User: The target is the HU family DNA-binding protein from Candidatus Trichorickettsia mobilis: MNTTNQNSITITKEKITSMLKSKVGFSGMVCEEIVNQIFNQMQVILKSEQKLVLQKFGSFSINNKKARPGQNLQTKTQIIIEPRSVISFSPAKYLKNIINDHHELK
The starting nanobody, numbered sequentially along its chain: DVQLVESGGGLVQPGGSLRLSCAASESISNILIMAWYRQGPGEQRELVAVIIGERRTFYADSVKGRFTISRDNAKNMVYLLMSNLRPEDTAVYYCNRLLAEPWGQGTQVTVSS

Structure prediction before any mutation:
């Protein structure tokens, strides 16, 4: 969008919950819990398997970074950059095609 | 695509129990969400029960406490244990992945009152 950002819409789990409710007819509270559990299970799988593949959407991967020497940019002193895990996402070809050809997928 | 065949329906008296089975043609161990739906006479199909993973279950308010969904990934089976059945539970019951098509033939449950 442009610099004002007034037309931007943030999609939250609440919006996904509302869309689910319209399709399945469970109460909003139950649909909210279903959506929460889906995301919770995605987190559990990603942590345990180090990879989560969602066909037609993409894959999430965890890259484990080891501790390494570094430097404090303000002080120029040696520090240790602590080990950390970094999550990356690789979009599926199907998703990329939908984004680029969305006007033809009515 | 996984084919799903429902069975175990029948005629039962109010207060009775039935166990529905859903046999999958392929492994379901990689399918995160399995569900049971039902469609009563002249009604829209409605979601009745959901299982996420192996143990997280959710139910429509009308069946909570009376129905139990479960799955056996080793046997490629999904189950719906229905107890304390009521006439309003009369419907064709379908299993499927959440929000998926196509639908199987379903299994008829009739609770006589």
């Amino acid at each position: 969008m442009n610099t004002t950002n007034q037309n931007s819409i943030t999609i939250t789990k609440e919006k996904i919950t509302s869309m689910l409710k319209s399709k399945v007819g469970f109460s909003g509270m139950v649909c909210e819990e279903i959506v929460n559990q889906i995301f919770n299970q995605m987190q559990v799988i990603l942590k345990s398997e180090q990879k989560l593949v969602l066909q037609k959407f993409g894959s999430f991967s965890i890259n484990n970074k080891k501790a390494r020497p570094g430097q404090n940019l303000q002080t120029k002193t040696q520090i240790i950059i602590e080990p950390r895990s970094v999550i990356s996402f690789s979009p599926a070809k199907y998703l990329k095609n939908i984004i680029n050809d969305h006007h033809e997928l009515k | 695509d996984v084919q799903l065949v429902e069975s175990g329906g029948g005629l039962v008296q109010p207060g009775g129990s039935l166990r529905l089975s859903c046999a999958a043609s392929e492994s379901i161990s990689n399918i995160l969400i399995m569900a049971w739906y039902r469609q009563g006479p002249g009604e829209q199909r409605e979601l009745v029960a959901v299982i996420i993973g192996e143990r997280r279950t959710f139910y429509a308010d009308s069946v909570k406490g009376r129905f139990t969904i479960s799955r056996d990934n080793a046997k490629n089976m999904v189950y719906l244990l229905m107890s304390n059945l009521r006439p309003e539970d009369t419907a064709v019951y379908y299993c499927n992945r959440l929000l998926a098509e196509p639908w199987g033939q379903g299994t008829q449950v009739t609770v006589s009152s």

Expert: All structures and binding outcomes here are computed predictions, not measurements.

User: Is mutating the nanobody's valine 50 to arginine, isoleucine 52 to threonine and phenylalanine 58 to tyrosine a gain or a loss?

Expert: A predicted loss. In the baseline, these CDR2 residues cover target Phe26, Val30, Glu33, Ile34 and Gln37. The variant has no reliable pose. Adding charge and hydroxyls to this largely hydrophobic patch may be costly, though no mutation is isolated.

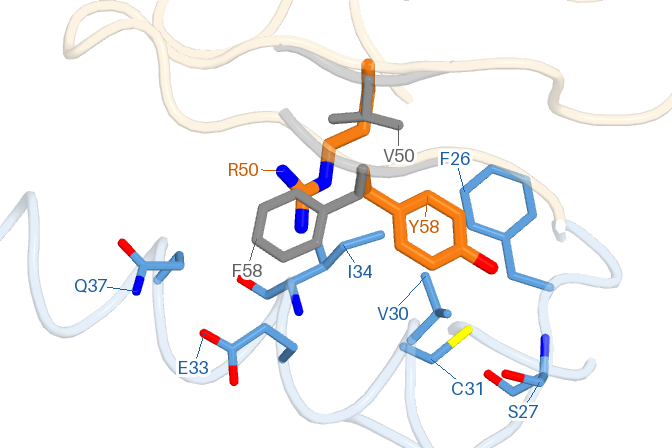
Tyr58 and Arg50 overlaid on the baseline pose near target Phe26 and Ile34, with old side chains gray, new ones orange and target residues blue. Each close-up shows one of several predicted models, with close polar atoms joined by dashes; the discussion ignores those that don't recur across predictions.

User: Do isoleucine 31 to alanine, isoleucine 33 to valine and arginine 56 to proline make a stronger binder?

Expert: No, it is predicted to bind about as well. In CDR1, Val33 keeps target Ile38 and Ala31 newly grazes Gln55, while Pro56 in CDR2 gives up Gln37. The pose shifts, gaining a backbone hydrogen bond from binder Asn30 to target Gln55 but losing framework contacts with target Val24 and Phe26. The baseline stays.

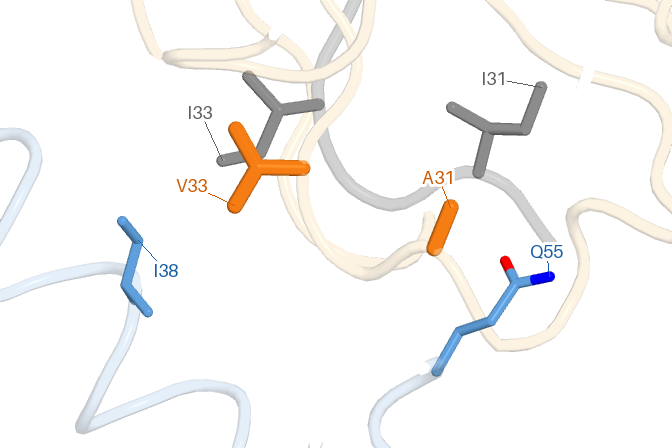
Val33 and Ala31 with target Ile38 and Gln55.

User: Does arginine 56 to glycine alone lose affinity?

Expert: No, predicted affinity is preserved, and the baseline stays. Arg56's contact with target Gln37 seems dispensable, although the variant's pose is too uncertain to show why.

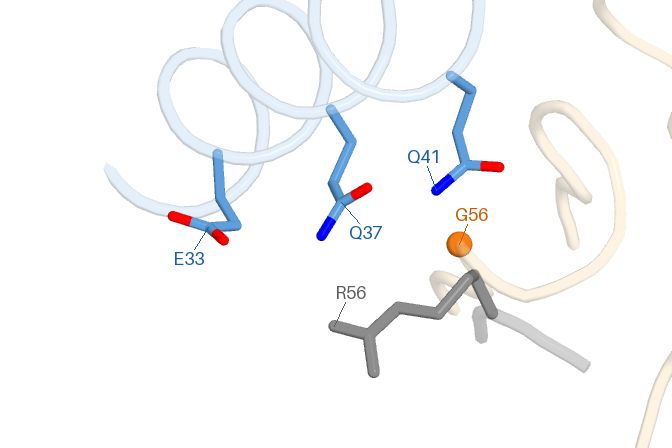
Arginine 56 to glycine near target Glu33, Gln37 and Gln41.

User: Imagine tyrosine 59 to histidine, leucine 98 to phenylalanine and leucine 99 to alanine. How does affinity compare?

Expert: It is predicted to be comparable, leaving the baseline unchanged. In CDR3, Phe98 reaches target Leu20, which Leu98 does not, while Ala99 loses target Lys23, so the two may cancel. Binder position 59 skims target Phe26 either way.

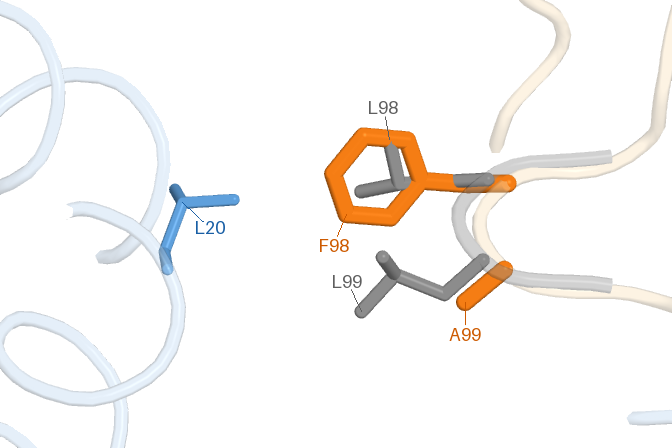
Ala99 and Phe98 with target Leu20, the old binder overlaid on the new pose.

User: Are isoleucine 33 to tyrosine, phenylalanine 58 to leucine and leucine 98 to isoleucine a gain or a loss?

Expert: A loss in the predictions, with no dependable pose. Tyrosine may crowd target Ile38, and leucine may cover the target helix from Val30 to Gln37 less well than Phe58's ring. Their effects cannot be separated.

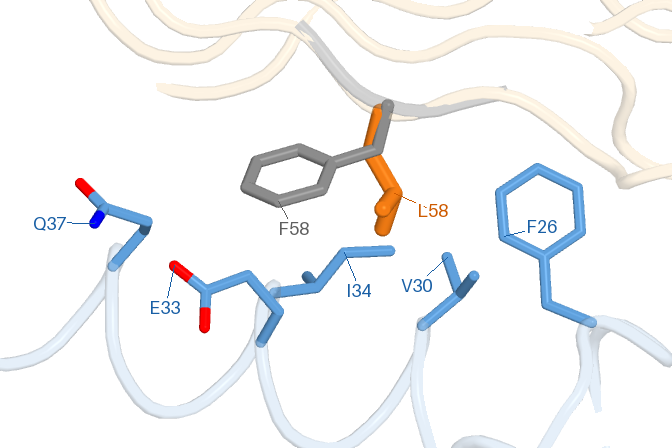
Leu58 overlaid on the baseline pose near target Val30, Glu33, Ile34 and Gln37.

User: Do tyrosine 59 to threonine and leucine 99 to isoleucine strengthen binding?

Expert: No, modelled binding is similar, so neither is kept. Thr59 still brushes target Phe26. Ile99 loses target Lys23, while binder Ile52 picks up target Ile38, perhaps compensating.

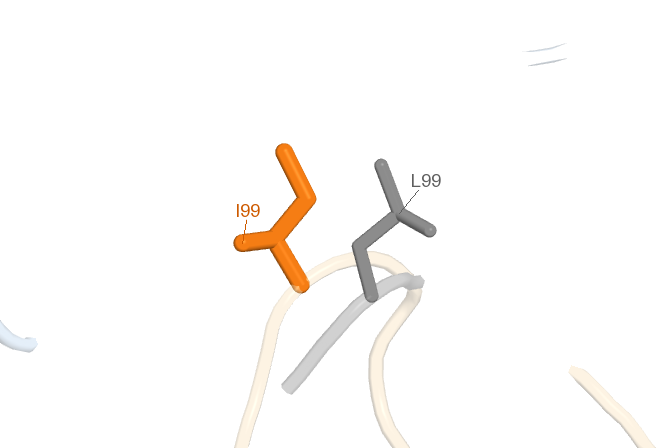
Leucine 99 to isoleucine, the old binder overlaid on the new pose, with no target residue close enough to draw.

User: Does phenylalanine 58 to tryptophan lose affinity?

Expert: Yes, predicted affinity falls, and the pose becomes uncertain. Phe58 lies across target Val30, Glu33, Ile34 and Gln37. This mutation stands alone, which suggests that the larger double ring fits that helical surface poorly.

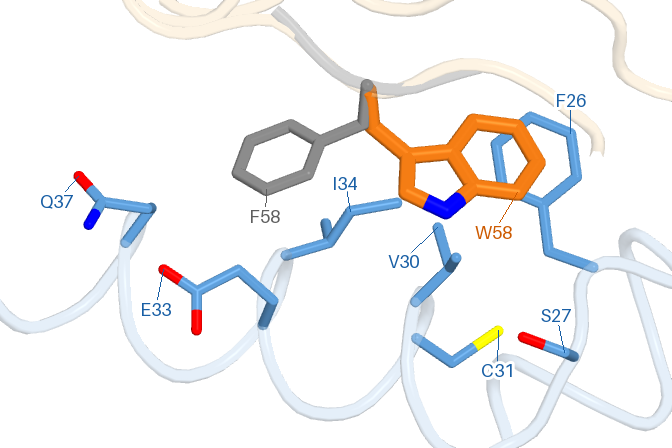
Trp58 overlaid on the baseline pose near target Val30, Glu33, Ile34 and Gln37.

User: Picture valine 50 to leucine with leucine 98 to aspartate. How does affinity compare?

Expert: Predicted affinity is higher, and this becomes the baseline. Leu50 keeps target Phe26 and also reaches Ile34, plausibly filling hydrophobic space that valine leaves open. Asp98 lightly meets target Val53, Leu54 and Gln55. Binder Asn30, Leu32 and Ile52 also gain target Glu49, Met42 and Ile38, respectively. Neither mutation can take sole credit.

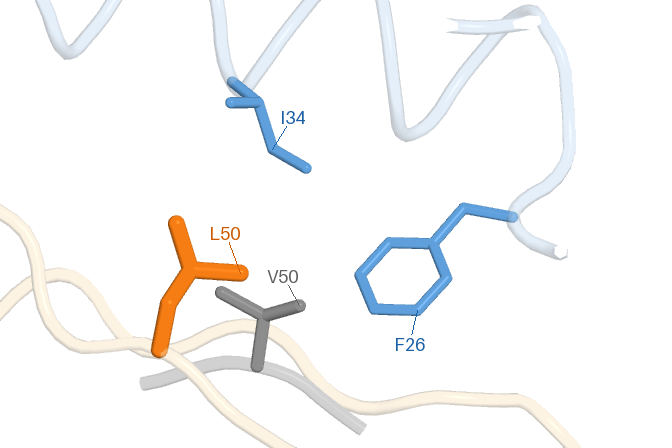
Valine 50 to leucine with target Phe26 and Ile34.

User: Are threonine 57 to proline and phenylalanine 58 to histidine a gain or a loss?

Expert: A computed loss. His58 hydrogen-bonds to target Gln37 but gives up Val30, and binder Leu50 loses both its partners. The polar ring may suit this patch less well, or Pro57, which makes no lasting target contact, may distort CDR2.

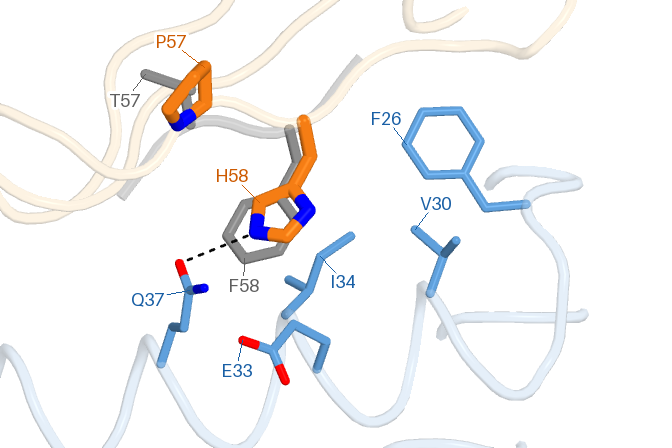
His58 and Pro57 near target Val30, Glu33, Ile34 and Gln37.

User: Does leucine 32 to isoleucine make a stronger binder?

Expert: Yes, it is predicted to be stronger and becomes the baseline. Leu32 touches target Gln41, Met42, Ile45 and Leu54, whereas Ile32 sits against Ile38, Gln41 and Met42. Branching nearer the backbone may suit this helix. Contacts alone don't explain the gain, since binder Leu50 loses its packing and binder Arg97 loses a hydrogen bond to target Val53's backbone.

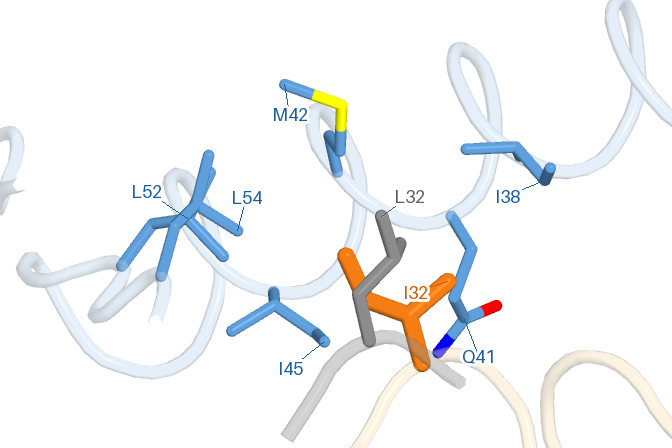
Leucine 32 to isoleucine among target Ile38, Gln41, Met42, Ile45 and Leu54.

User: Do isoleucine 32 to leucine, glycine 53 to isoleucine and arginine 97 to isoleucine lose affinity?

Expert: Yes, the predicted loss is large, and no credible pose emerges. Leu32 is tolerated in earlier designs, so the other mutations probably contribute. Binder Gly53 just reaches target Gln41 and may have no room for a side chain, while Ile97 removes a polar residue beside target Gln55.

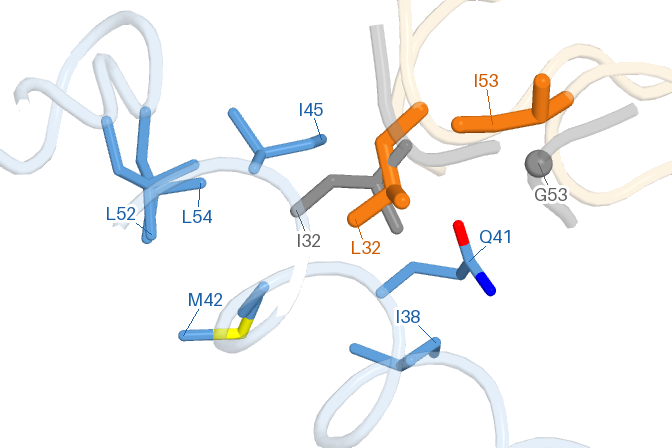
Leu32 and Ile53 near target Ile38, Gln41 and Met42.

User: Suppose we mutate isoleucine 33 to threonine, isoleucine 52 to valine and arginine 55 to aspartate. How does affinity compare?

Expert: Expected affinity is roughly unchanged, so the baseline stays. Thr33 retains target Ile38. The shorter Val52 holds target Gln37 and Ile38 but drops Ile34 and Gln41, while binder Leu50 regains Ile34, possibly compensating. Binder position 55 makes no stable contact with either charge.

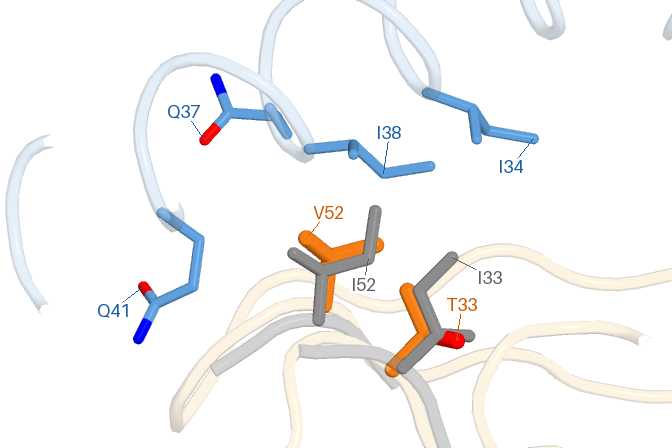
Val52 and Thr33 with target Ile34, Gln37, Ile38 and Gln41.

User: Are asparagine 30 to valine, glycine 53 to aspartate and tyrosine 59 to histidine a gain or a loss?

Expert: A large predicted loss, without a trustworthy pose. Val30 replaces a polar residue lying against target Ile45 and Glu49, and Asp53 may crowd target Gln41. His59 appears in an earlier neutral trial, so I suspect the other two.

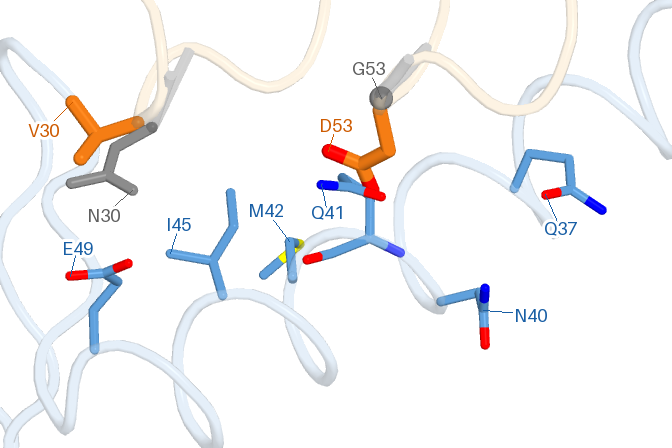
Val30 and Asp53 overlaid on the baseline pose near target Gln41, Ile45 and Glu49.

User: Does isoleucine 33 to threonine alone give a stronger binder?

Expert: No, predicted binding is about equal, and the baseline stays. Threonine is branched like isoleucine and still meets target Ile38, which may be all this position needs. Binder Leu50 again recovers target Ile34.

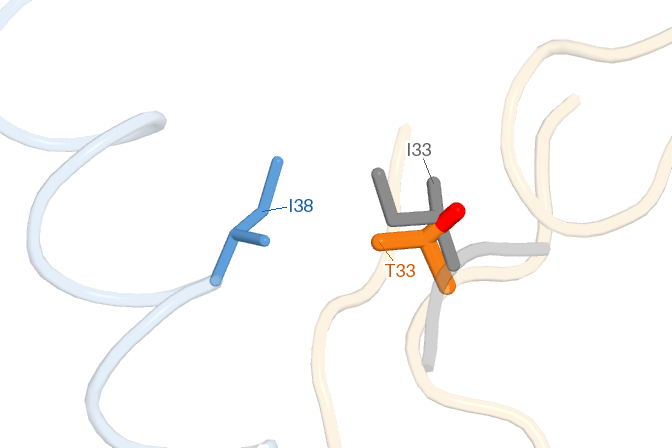
Isoleucine 33 to threonine with target Ile38.

User: Does isoleucine 32 to tyrosine lose affinity?

Expert: Yes, predicted affinity drops sharply, and the pose is unreliable. Ile32 nestles against target Ile38, Gln41 and Met42, where a rigid ring with a hydroxyl is probably too bulky.

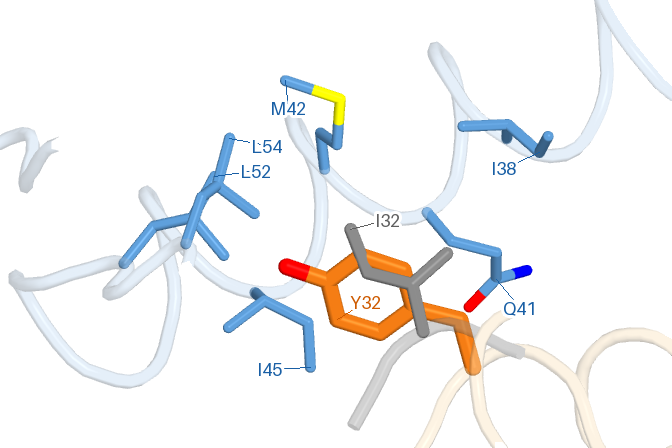
Isoleucine 32 to tyrosine near target Ile38, Gln41 and Met42.

User: Imagine isoleucine 33 to threonine, arginine 55 to aspartate and aspartate 98 to leucine. How does affinity compare?

Expert: Modelled affinity is higher, and all three enter the baseline. Unlike the baseline's unengaged Asp98, Leu98 rests on target Leu20, and binder Leu99 gains target Lys23. Thr33 keeps target Ile38, binder Leu50 regains target Ile34, and Asp55 stays clear. Thr33 and Asp55 appear in neutral trials, so the new hydrophobic CDR3 contact is the likeliest cause, though it is not isolated.

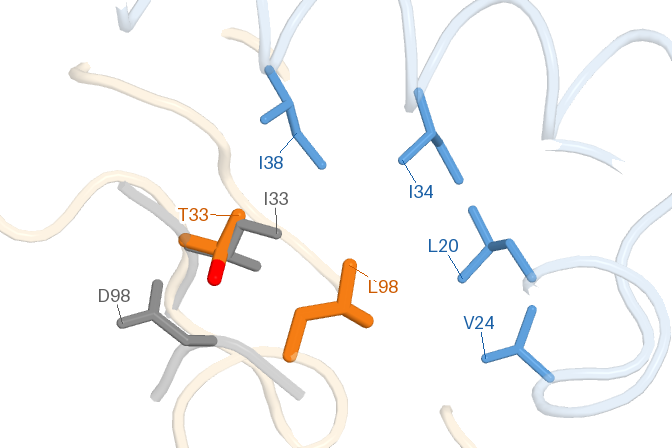
Leu98 and Thr33 with target Leu20 and Ile38, the old binder overlaid on the new pose.

User: Are isoleucine 32 to leucine and leucine 50 to valine a gain or a loss?

Expert: A predicted loss, so the baseline stays. Leu32 keeps all of Ile32's partners and adds target Leu54, and Val50 still touches target Ile34. The contacts don't explain the decline, but it agrees with the earlier trial favoring isoleucine at 32.

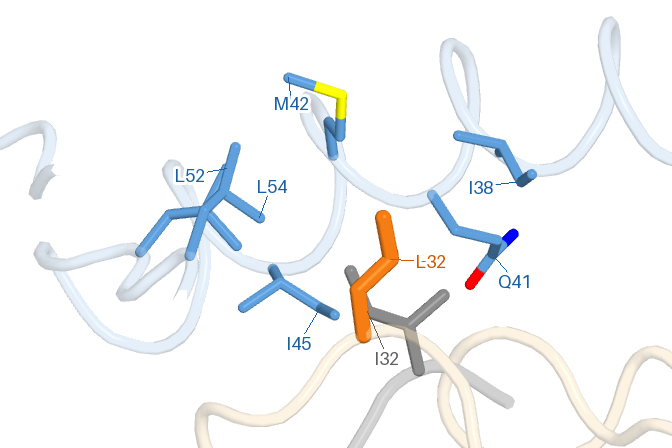
Isoleucine 32 to leucine among target Ile38, Gln41, Met42, Ile45 and Leu54.

User: Which design is best overall, and what does this target want?

Expert: The best is the current baseline: DVQLVESGGGLVQPGGSLRLSCAASESISNIITMAWYRQGPGEQRELVALIIGEDRTFYADSVKGRFTISRDNAKNMVYLLMSNLRPEDTAVYYCNRLLAEPWGQGTQVTVSS

It differs from the start at Ile32, Thr33, Leu50 and Asp55, with leucine restored at 98. It is predicted to bind far better, with moderate confidence in the interface.

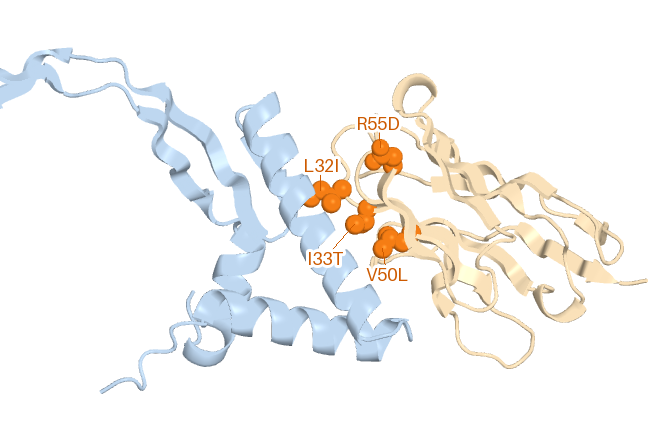
The whole final complex, with the target pale blue, the binder pale orange and side chains that differ from the start as orange spheres.

The predictions favor closely fitting hydrophobic side chains along the target's helices. On the binder, that means isoleucine at 32 against target Ile38, Gln41, Met42 and Ile45, and phenylalanine at 58 across target Glu33, Ile34 and Gln37. Aliphatic residues at 50 and 52 cover target Ile34 through Gln41. Framework Leu47 and Ala60 meet target Phe26, while Leu98 and Leu99 cover target Leu20 and Lys23.

Binder position 33 accepts branched residues as small as threonine, and 55, 56 and 59 appear tolerant. The predictions argue against tyrosine at 32 and tryptophan at 58. Less certainly, because these mutations come in groups, they also disfavor other replacements at 58, arginine at 50 and adding a side chain at Gly53.